Mutations in an antibody Fv designed against ClpS

The target is ClpS from Mycobacteriales, an adapter protein of the ATP-dependent Clp protease. The site addressed here combines helices, strands and loops.

Target sequence: MSSPSAPLATPDVELDVHTLSSENLPWLCIVWDDPVNLMSYVTYVFQTVLGFSKKRATELMMQVHTEGKAVVSSGEKDKVEGDVKKLHTAGLWATMQQAG

Starting Fv: VH: EVQLVESGPGLVKPSETLSLTCTVSRFSVSDYAWTWIRQPPGKGLEWIGGIFSKSSTFYSSWAKSRVTISVDTSKNQFSLKLSSVTAADTAVYYCARIGRRRGSSNYRIDLWGQGTLVTVSS VL: DIQMTQSPSSLSASVGDRVTITCQSIKSSSFNFGGWYQQKPGKAPKLLIYEADKLQSGVPSRFSGSGSGTDFTLTISSLQPEDFATYYCAGLDLFTLKWTFGQGTKVEIK

This is the structural model for those sequences.
């Protein structure tokens, strides 16, 4: 029987920030809901730019659509900067911030 | 043809809240991102903040503590509240649209209201 | 927040002159150019140039833009009486979606 605490639509980037110092906290790439882009296009970009499976890309796209935003990437600052730039090049509304 | 119109009191007393509304015509407020920009008399343009779909807001660093931007979809309007005003907040206030093409990262402020002067005075 | 520097702050020119205004951002990694704007006294700004070099609809062809990265230029090839105005560049921090305007360049008749 699966645990009732199984992850719900939570991106792979969830981290326990209570154990990290502020300078070591990961950076987060956030995609925001955007009235210009179709849901199917967002799913496509998550697959092709960020390398998600269709299933995972669809889950993240639905989170963006229903919750207004989703964390789609995390890690070192340079990695996340690259991800944000790629998402902007694809025409998505993306920002970054440090966890915490 | 006037597509964005700012409205609100032209005179506000110090320490009170400046409150403005932008009425949008010919477009749904839900379909675009929107922004407020101000210009003190004789000075340059100063970005205040903006609002995206589902009430996500972004503010200039000075605005975070005093500014609230919101959308009323039923009236096709978005609004600005700036608390604890001083004489330094005297300016012409513009509402505007943040435009961008599908599949493009190029943002622009492509539609501007005519502006409204708000004076902060005792 | 990004910083934008326009040069010059003001200039005087005659009808028919070629005018060049520059805009530079110090912060290069997150910078996106937000366009060139013209503002005449008592009027709202209007967009002239977007995507560095594209004219907004209705803008005369004497206006042109160029640049990339952090350095952008607005050129008026032959200044007309109606071009005496203040010109602003805008920049956007792609990582935070925060906007900044340059301080403006006032173009006056000589």
């Amino acid at each position: 029987m699966s645990s009732p605490s199984a992850p719900l639509a939570t991106p792979d980037v969830e981290l326990d920030v209570h154990t990290l110092s502020s300078e070591n906290l990961p950076w987060l790439c956030i995609v925001w809901d955007d009235p210009v882009n179709l849901m199917s296009y967002v799913t496509y970009v998550f697959q092709t730019v960020l390398g998600f499976s269709k299933k995972r890309a669809t889950e993240l796209m639905m989170q963006v659509h229903t919750e207004g935003k989703a964390v789609v990437s995390s890690g070192e600052k340079d990695k996340v900067e690259g991800d944000v730039k790629k998402l902007h090049t694809a025409g998505l509304w993306a920002t970054m911030q440090q966890a915490g | 043809e006037v597509q964005l119109v700012e409205s609100g009191p032209g005179l506000v007393k110090p320490s009170e809240t400046l409150s403005l509304t932008c009425t949008v015509s010919r477009f749904s407020v839900s379909d675009y991102a929107w922004t407020w920009i101000r210009q003190p008399p004789g000075k340059g343009l100063e970005w205040i903040g903006g609002i995206f779909s589902k009430s996500s807001t972004f503010y200039s660093s000075w605005a975070k503590s005093r500014v609230t931007i919101s959308v009323d979809t039923s009236k096709n309007q978005f609004s600005l509240k700036l608390s604890s005003v001083t004489a330094a907040d005297t300016a012409v206030y513009y509402c505007a649209r943040i435009g961008r093409r599908r599949g493009s990262s190029n943002y622009r402020i492509d539609l501007w209201g005519q502006g409204t002067l708000v004076t902060v005075s005792s | 927040d990004i910083q934008m520097t326009q040069s010059p702050s003001s200039l005087s020119a005659s009808v028919g002159d070629r005018v060049t205004i520059t805009c530079q951002s110090i912060k290069s990694s997150s910078f996106n150019f937000g366009g060139w704007y013209q503002q005449k006294p008592g009027k709202a700004p209007k967009l002239l140039i977007y995507e560095a070099d594209k004219l907004q609809s209705g803008v005369p062809s004497r206006f042109s833009g160029s640049g990339s990265g952090t350095d952008f230029t607005l050129t008026i090839s032959s200044l007309q009486p109606e071009d005496f105005a203040t010109y602003y560049c805008a920049g956007l921090d792609l990582f935070t979606l925060k906007w900044t305007f340059g301080q403006g360049t006032k173009v006056e008749i000589k």

The prefixes H: and L: mark the antibody's heavy and light chains, each numbered sequentially, and unprefixed residues belong to ClpS. All structures and binding outcomes come from computed models of the complex, and none is measured.

The site includes the strand residues W32, W93, T95 and M96, an acidic loop running from D33 to L38, and a helix bearing E81, V84, K85, H88 and T89. In the starting model, CDR-H2 lies against W32, D33 and W93, while CDR-H3 reaches both the acidic loop and H88. CDR-L3 spans the helix and the neighboring strand. Each variant is compared with the parent sequence, meaning the best design up to that point.

H:F58L leaves predicted binding about the same. The CDR-H2 phenylalanine rests on W32 and T95, whereas the smaller leucine keeps no consistent contact with ClpS. Elsewhere, L:L97 gains packing against H88, which may offset the loss. The ring appears replaceable by leucine in this setting, but the mutation is not carried forward.

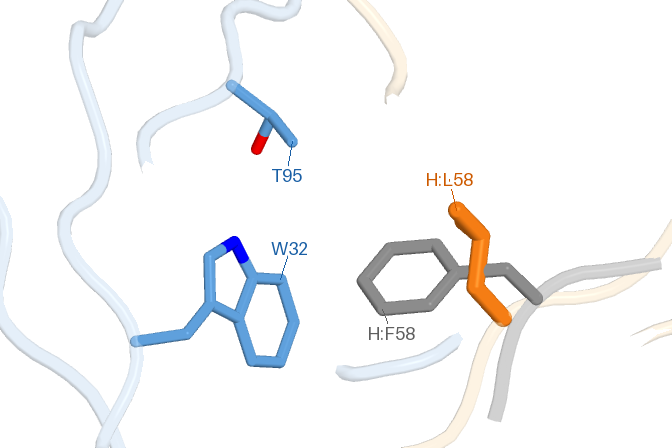
H:F58L beside W32 and T95, with the old side chain in gray, the new one in orange and target residues in blue. Here and below, any dashes link polar atoms that lie close in one sampled model; only those that persist from model to model count as bonds in the text.

L:L94I, in CDR-L3, is predicted to bind more tightly. Leucine packs against H88 and hydrogen bonds to it through the backbone; isoleucine keeps only the packing. Moving the branch closer to the backbone may give a better hydrophobic fit against the helix, although the contacts alone do not explain the gain. This variant becomes the parent sequence.

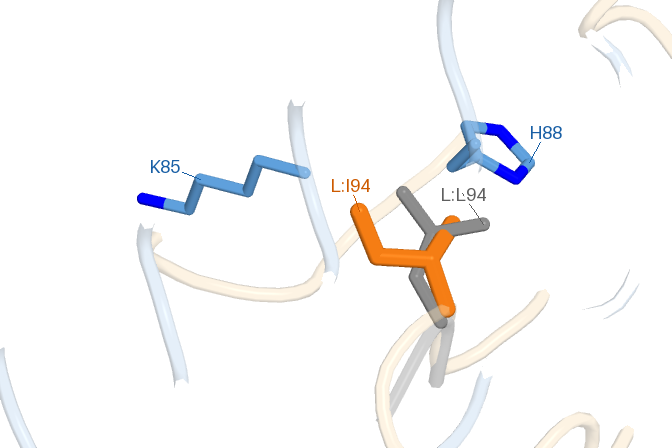
L:L94I with target residues K85 and H88.

H:S53N/L:I94T ranks far worse. In CDR-H2, asparagine lies against D33, which serine only grazes. Threonine still meets H88, but it is shorter than isoleucine and puts a hydroxyl in a previously nonpolar position. Loss of hydrophobic surface is a plausible cause, though its effect cannot be separated from that of the asparagine.

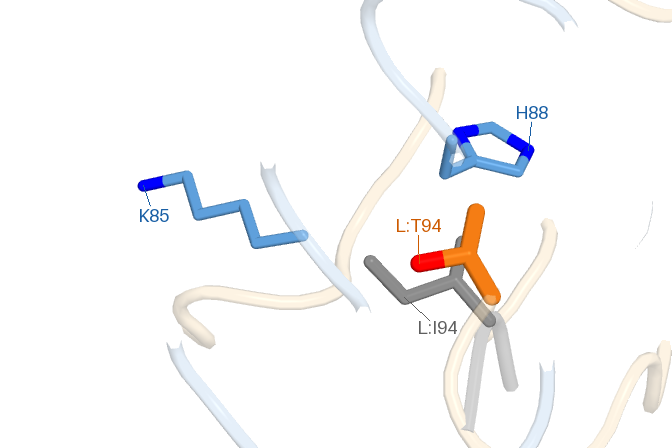
L:I94T shown against K85 and H88.

With H:Y32W/L:F95Y, predicted binding is weaker. Either aromatic residue at H:32, in CDR-H1, makes only marginal contact with P35. In CDR-L3, tyrosine reproduces the packing of phenylalanine against E81, V84, K85 and M96, along with the main-chain hydrogen bond to M96. The unchanged contacts leave the decline unexplained; the added hydroxyl may be costly to bury near V84 and M96, or the tryptophan may fit its own loop poorly.

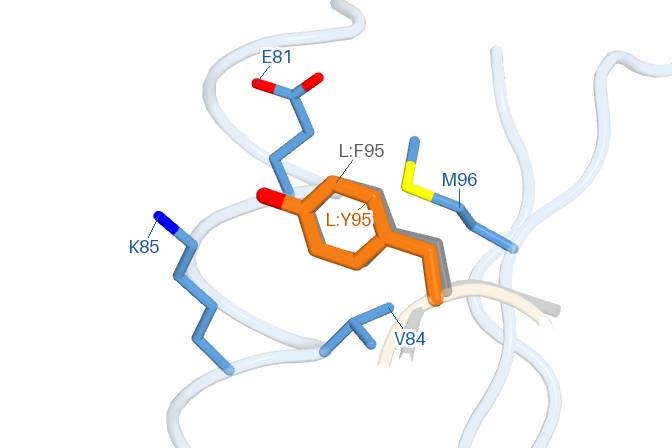
L:F95Y among E81, V84, K85 and M96.

H:F58A/L:I94L is strongly disfavored by the calculation. In the parent sequence, H:F58 contacts W32 and L:I94 contacts H88, but the variant cannot be placed reliably on ClpS, so its contacts are unknown. It undoes the earlier gain at L:94 and cuts H:58 down to a methyl group. Because leucine at L:94 supports a defined complex in the starting design, the alanine probably contributes to the drop.

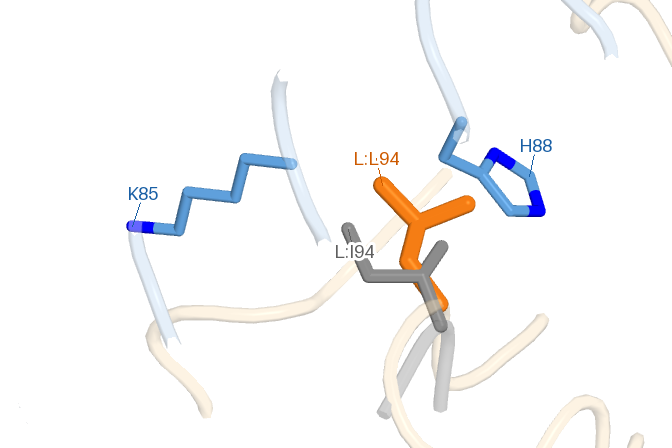
L:I94L near K85 and H88.

H:S53L/L:F95Y underperforms in silico by a wide margin. No trustworthy arrangement of the complex emerges to compare with the light touch of H:S53 on D33 or the seating of L:F95 between helix and strand. Leucine would bring nonpolar bulk next to a carboxylate, which is generally unfavorable. Both variants containing L:F95Y rank worse, but neither isolates it.

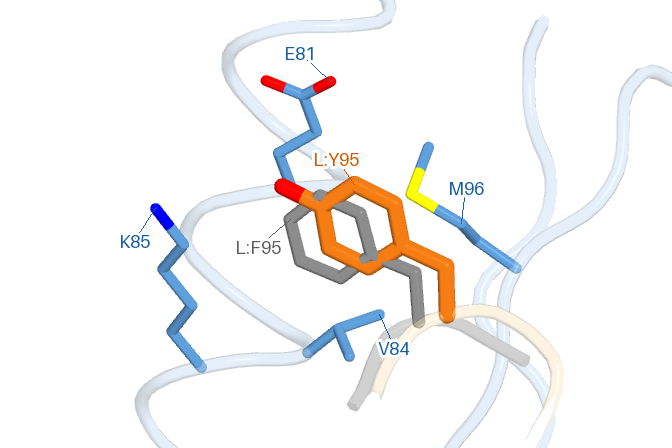
L:F95Y with E81, V84, K85 and M96 of the target.

H:Y32T/H:R100K ranks better. Threonine at H:32 stays peripheral, brushing V36 as well as P35. In CDR-H3, lysine preserves the arginine's salt bridge to D34, hydrogen bond to the G91 backbone and packing on W93, while H:S53 now settles against D33. The smaller side chains may let the heavy chain sit closer to the acidic loop, though neither can be credited alone. Both enter the parent sequence.

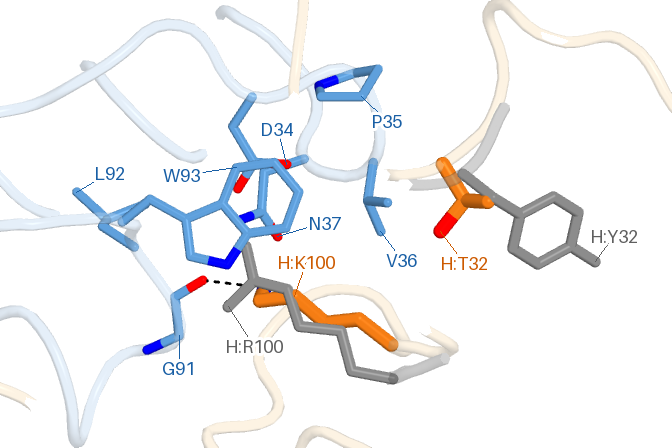
H:R100K and H:Y32T with target residues including D34, P35, V36, G91 and W93.

H:F58G/H:R102Y is predicted to bind much more weakly. In CDR-H3, arginine packs against N37 and L38, and tyrosine extends that footprint to V36 and Y41. Glycine, however, gives up the contacts of H:F58 with W32 and T95, and H:S56 loses its hydrogen bond to the G68 backbone. Together with the alanine result, this suggests that H:58 needs some bulk, perhaps to support CDR-H2, although a cost from the tyrosine cannot be excluded.

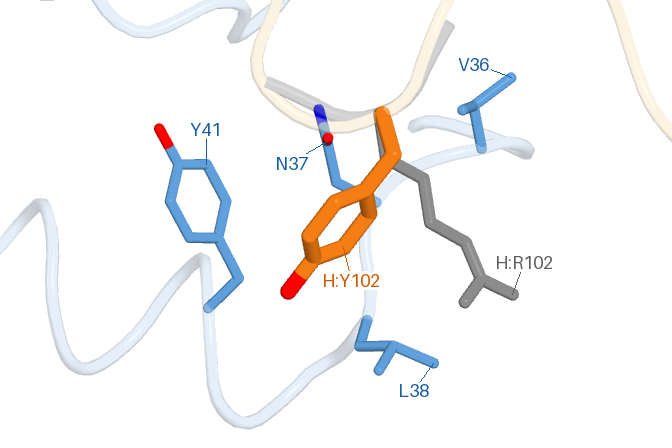
H:R102Y alongside V36, N37, L38 and Y41.

The calculation disfavors H:S56L. This CDR-H2 serine touches W32 and hydrogen bonds to the G68 backbone; leucine contacts W32 and T95 but lacks that bond, and the Fv shifts on the target. H:F52 gains contact with D34, and H:K100 and H:G103 bond to the backbones of H88 and T89, respectively. Meanwhile H:S53 loses its packing on D33, and H:F58 leaves W32 and T95. Leucine seems to displace its neighbor from this patch, and the new contacts do not make up for the disturbance.

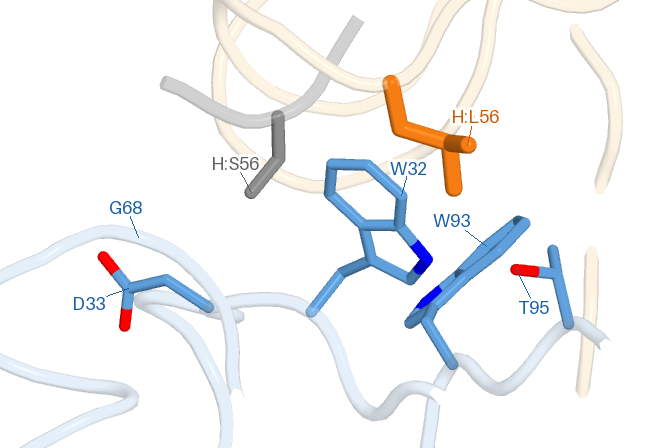
H:S56L with W32, D33, G68, W93 and T95.

H:S30D/H:S105T ranks worse. Position H:30, in CDR-H1, remains at the fringe of P35. In CDR-H3, threonine retains the serine's packing against H88 and T89 and its main-chain hydrogen bond to H88. The only loss is the contact of H:F58 with T95, so the contacts offer little explanation. An added negative charge near the acidic loop is one possible cost.

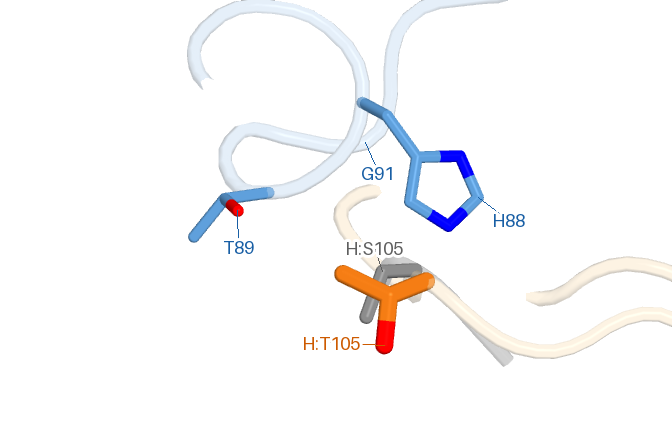
H:S105T next to H88, T89 and G91.

Predicted binding is weaker for H:S53R. Serine packs against D33 and hydrogen bonds to it, while arginine forms a salt bridge there and also reaches P35. H:F58 trades its contact with T95 for one with W93. The charge pairing may not repay the cost of confining a long, flexible side chain where a small hydroxyl already fits, a reading consistent with the asparagine and leucine variants.

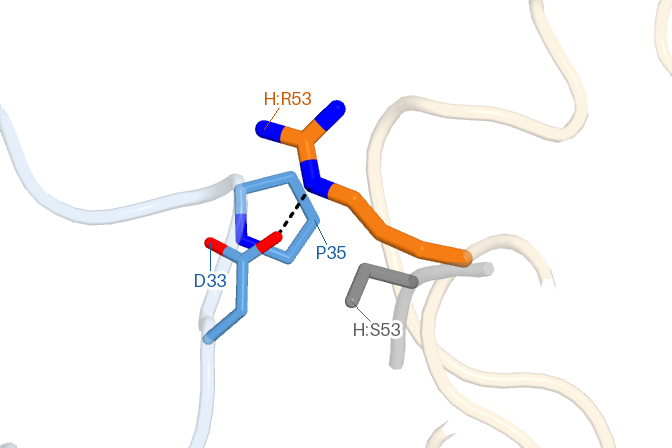
H:S53R beside D33 and P35.

H:K100V ranks level with the parent sequence. Valine forfeits the salt bridge to D34 and the hydrogen bond to G91, but keeps W93 and adds V36. Elsewhere, L:N32 gains a hydrogen bond to H88 and L:I94 reaches K85, while H:A33 leaves W93 and the bonds from H:S56 to G68 and H:S105 to H88 disappear. Nonpolar packing and the light-chain gains apparently balance these losses, so the salt bridge looks dispensable. Lysine is retained.

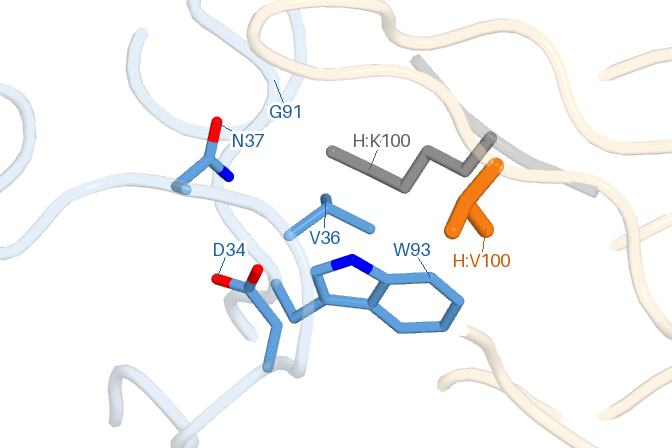
H:K100V with D34, V36, N37, G91 and W93.

H:S105R/H:I109F, both in CDR-H3, greatly outperforms the parent sequence in silico. Arginine lies against H88 and T89 as serine does, but without the backbone hydrogen bond, and neither residue at H:109 has a persistent target contact. The new contacts appear in the light chain: L:N32 hydrogen bonds to H88, L:I94 meets K85, and L:W99 packs against W93. Contacts of H:A33 with W93, H:S56 with W32 and H:F58 with T95 are lost. The larger residues may reshape CDR-H3 so that the light chain engages more fully, but their separate contributions are unknown. Both are carried forward.

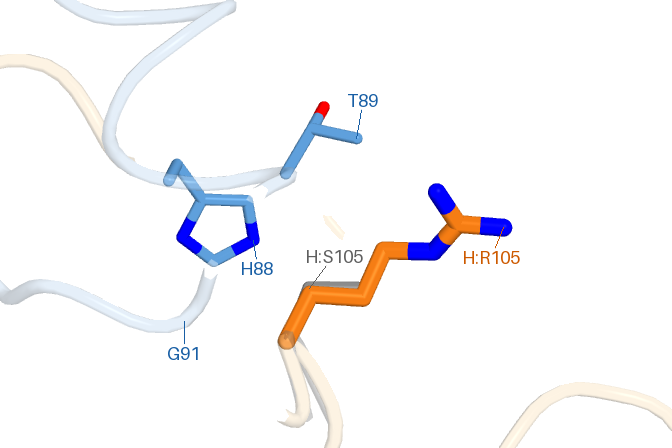
H:S105R next to H88, T89 and G91.

H:S55R/L:I94Q is predicted to bind more weakly. Serine at H:55, in CDR-H2, only skims W32, E67 and G68, whereas arginine forms a salt bridge with D33, bonds to the backbones of H65 and T66, and lies against E67. H:Y107 also gains a bond to the L92 backbone. Glutamine keeps the H88 packing and adds a main-chain bond to it, but the K85 contact and the bond from L:N32 to H88 are lost. The new polar contacts may be worth less than the isoleucine's fit on the helix, though either mutation could be responsible.

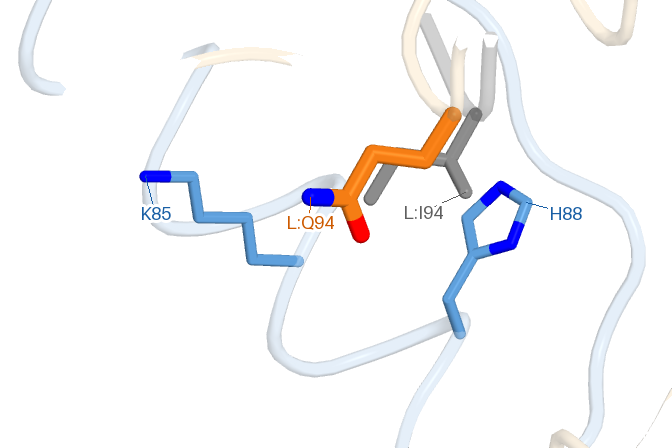
L:I94Q with K85 and H88.

L:I94D ranks far worse. Aspartate remains against H88 and hydrogen bonds to it through both side chain and backbone, but lacks the isoleucine's contact with K85. H88 also loses its packing with H:R105 and its bond to L:N32. No salt bridge to K85 forms, so a partly buried carboxylate probably pays for shedding water with little return. This single mutation supports a nonpolar preference at L:94, in line with the threonine and glutamine variants.

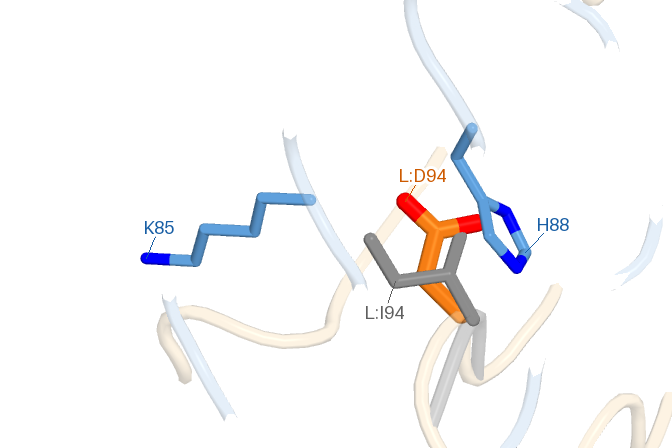
L:I94D with K85 and H88.

The best design overall carries H:Y32T/H:R100K/H:S105R/H:I109F/L:L94I. It ranks far better than the starting Fv, and its interface is predicted with confidence.

Final Fv: VH: EVQLVESGPGLVKPSETLSLTCTVSRFSVSDTAWTWIRQPPGKGLEWIGGIFSKSSTFYSSWAKSRVTISVDTSKNQFSLKLSSVTAADTAVYYCARIGKRRGSRNYRFDLWGQGTLVTVSS VL: DIQMTQSPSSLSASVGDRVTITCQSIKSSSFNFGGWYQQKPGKAPKLLIYEADKLQSGVPSRFSGSGSGTDFTLTISSLQPEDFATYYCAGLDIFTLKWTFGQGTKVEIK

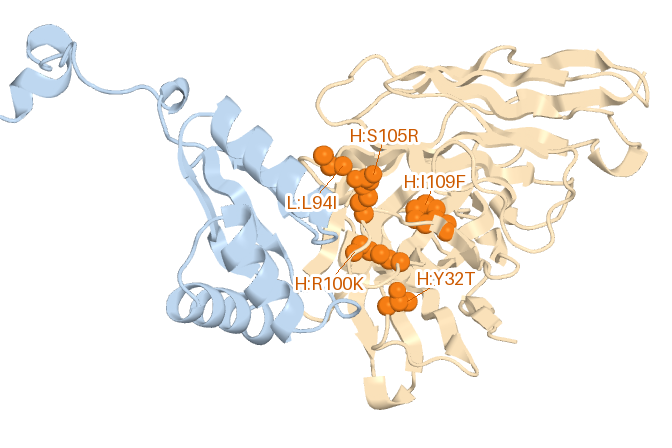
The final complex, with ClpS in pale blue, the Fv in pale orange and side chains that differ from the start as orange spheres.

The predictions favor a binder that covers both W93 and the helix around K85 and H88. H:F52, H:K100, H:Y107, L:L97 and L:W99 surround W93 with aromatic and aliphatic surface. On the helix, the favored arrangement has isoleucine at L:94, phenylalanine at L:95 reaching across to M96, and hydrogen bonds from L:S29 and L:N32. Arginine at H:105 is favored together with phenylalanine at H:109. Along the acidic loop, H:R102 and H:G103 engage V36 to L38, and lysine at H:100 is favored together with threonine at H:32, although valine at H:100 does about as well. CDR-H2 fares best with small serines at H:53 and H:56, bonding to D33 and G68, and a sizeable hydrophobic residue at H:58.

The calculations disfavor polar or charged residues at L:94 and larger ones at H:53 or H:56. On the less direct evidence of paired mutations, they also disfavor alanine or glycine at H:58 and tyrosine at L:95. Extra salt bridges and hydrogen bonds are a poor guide to predicted binding at this site, particularly when they come at the expense of existing packing.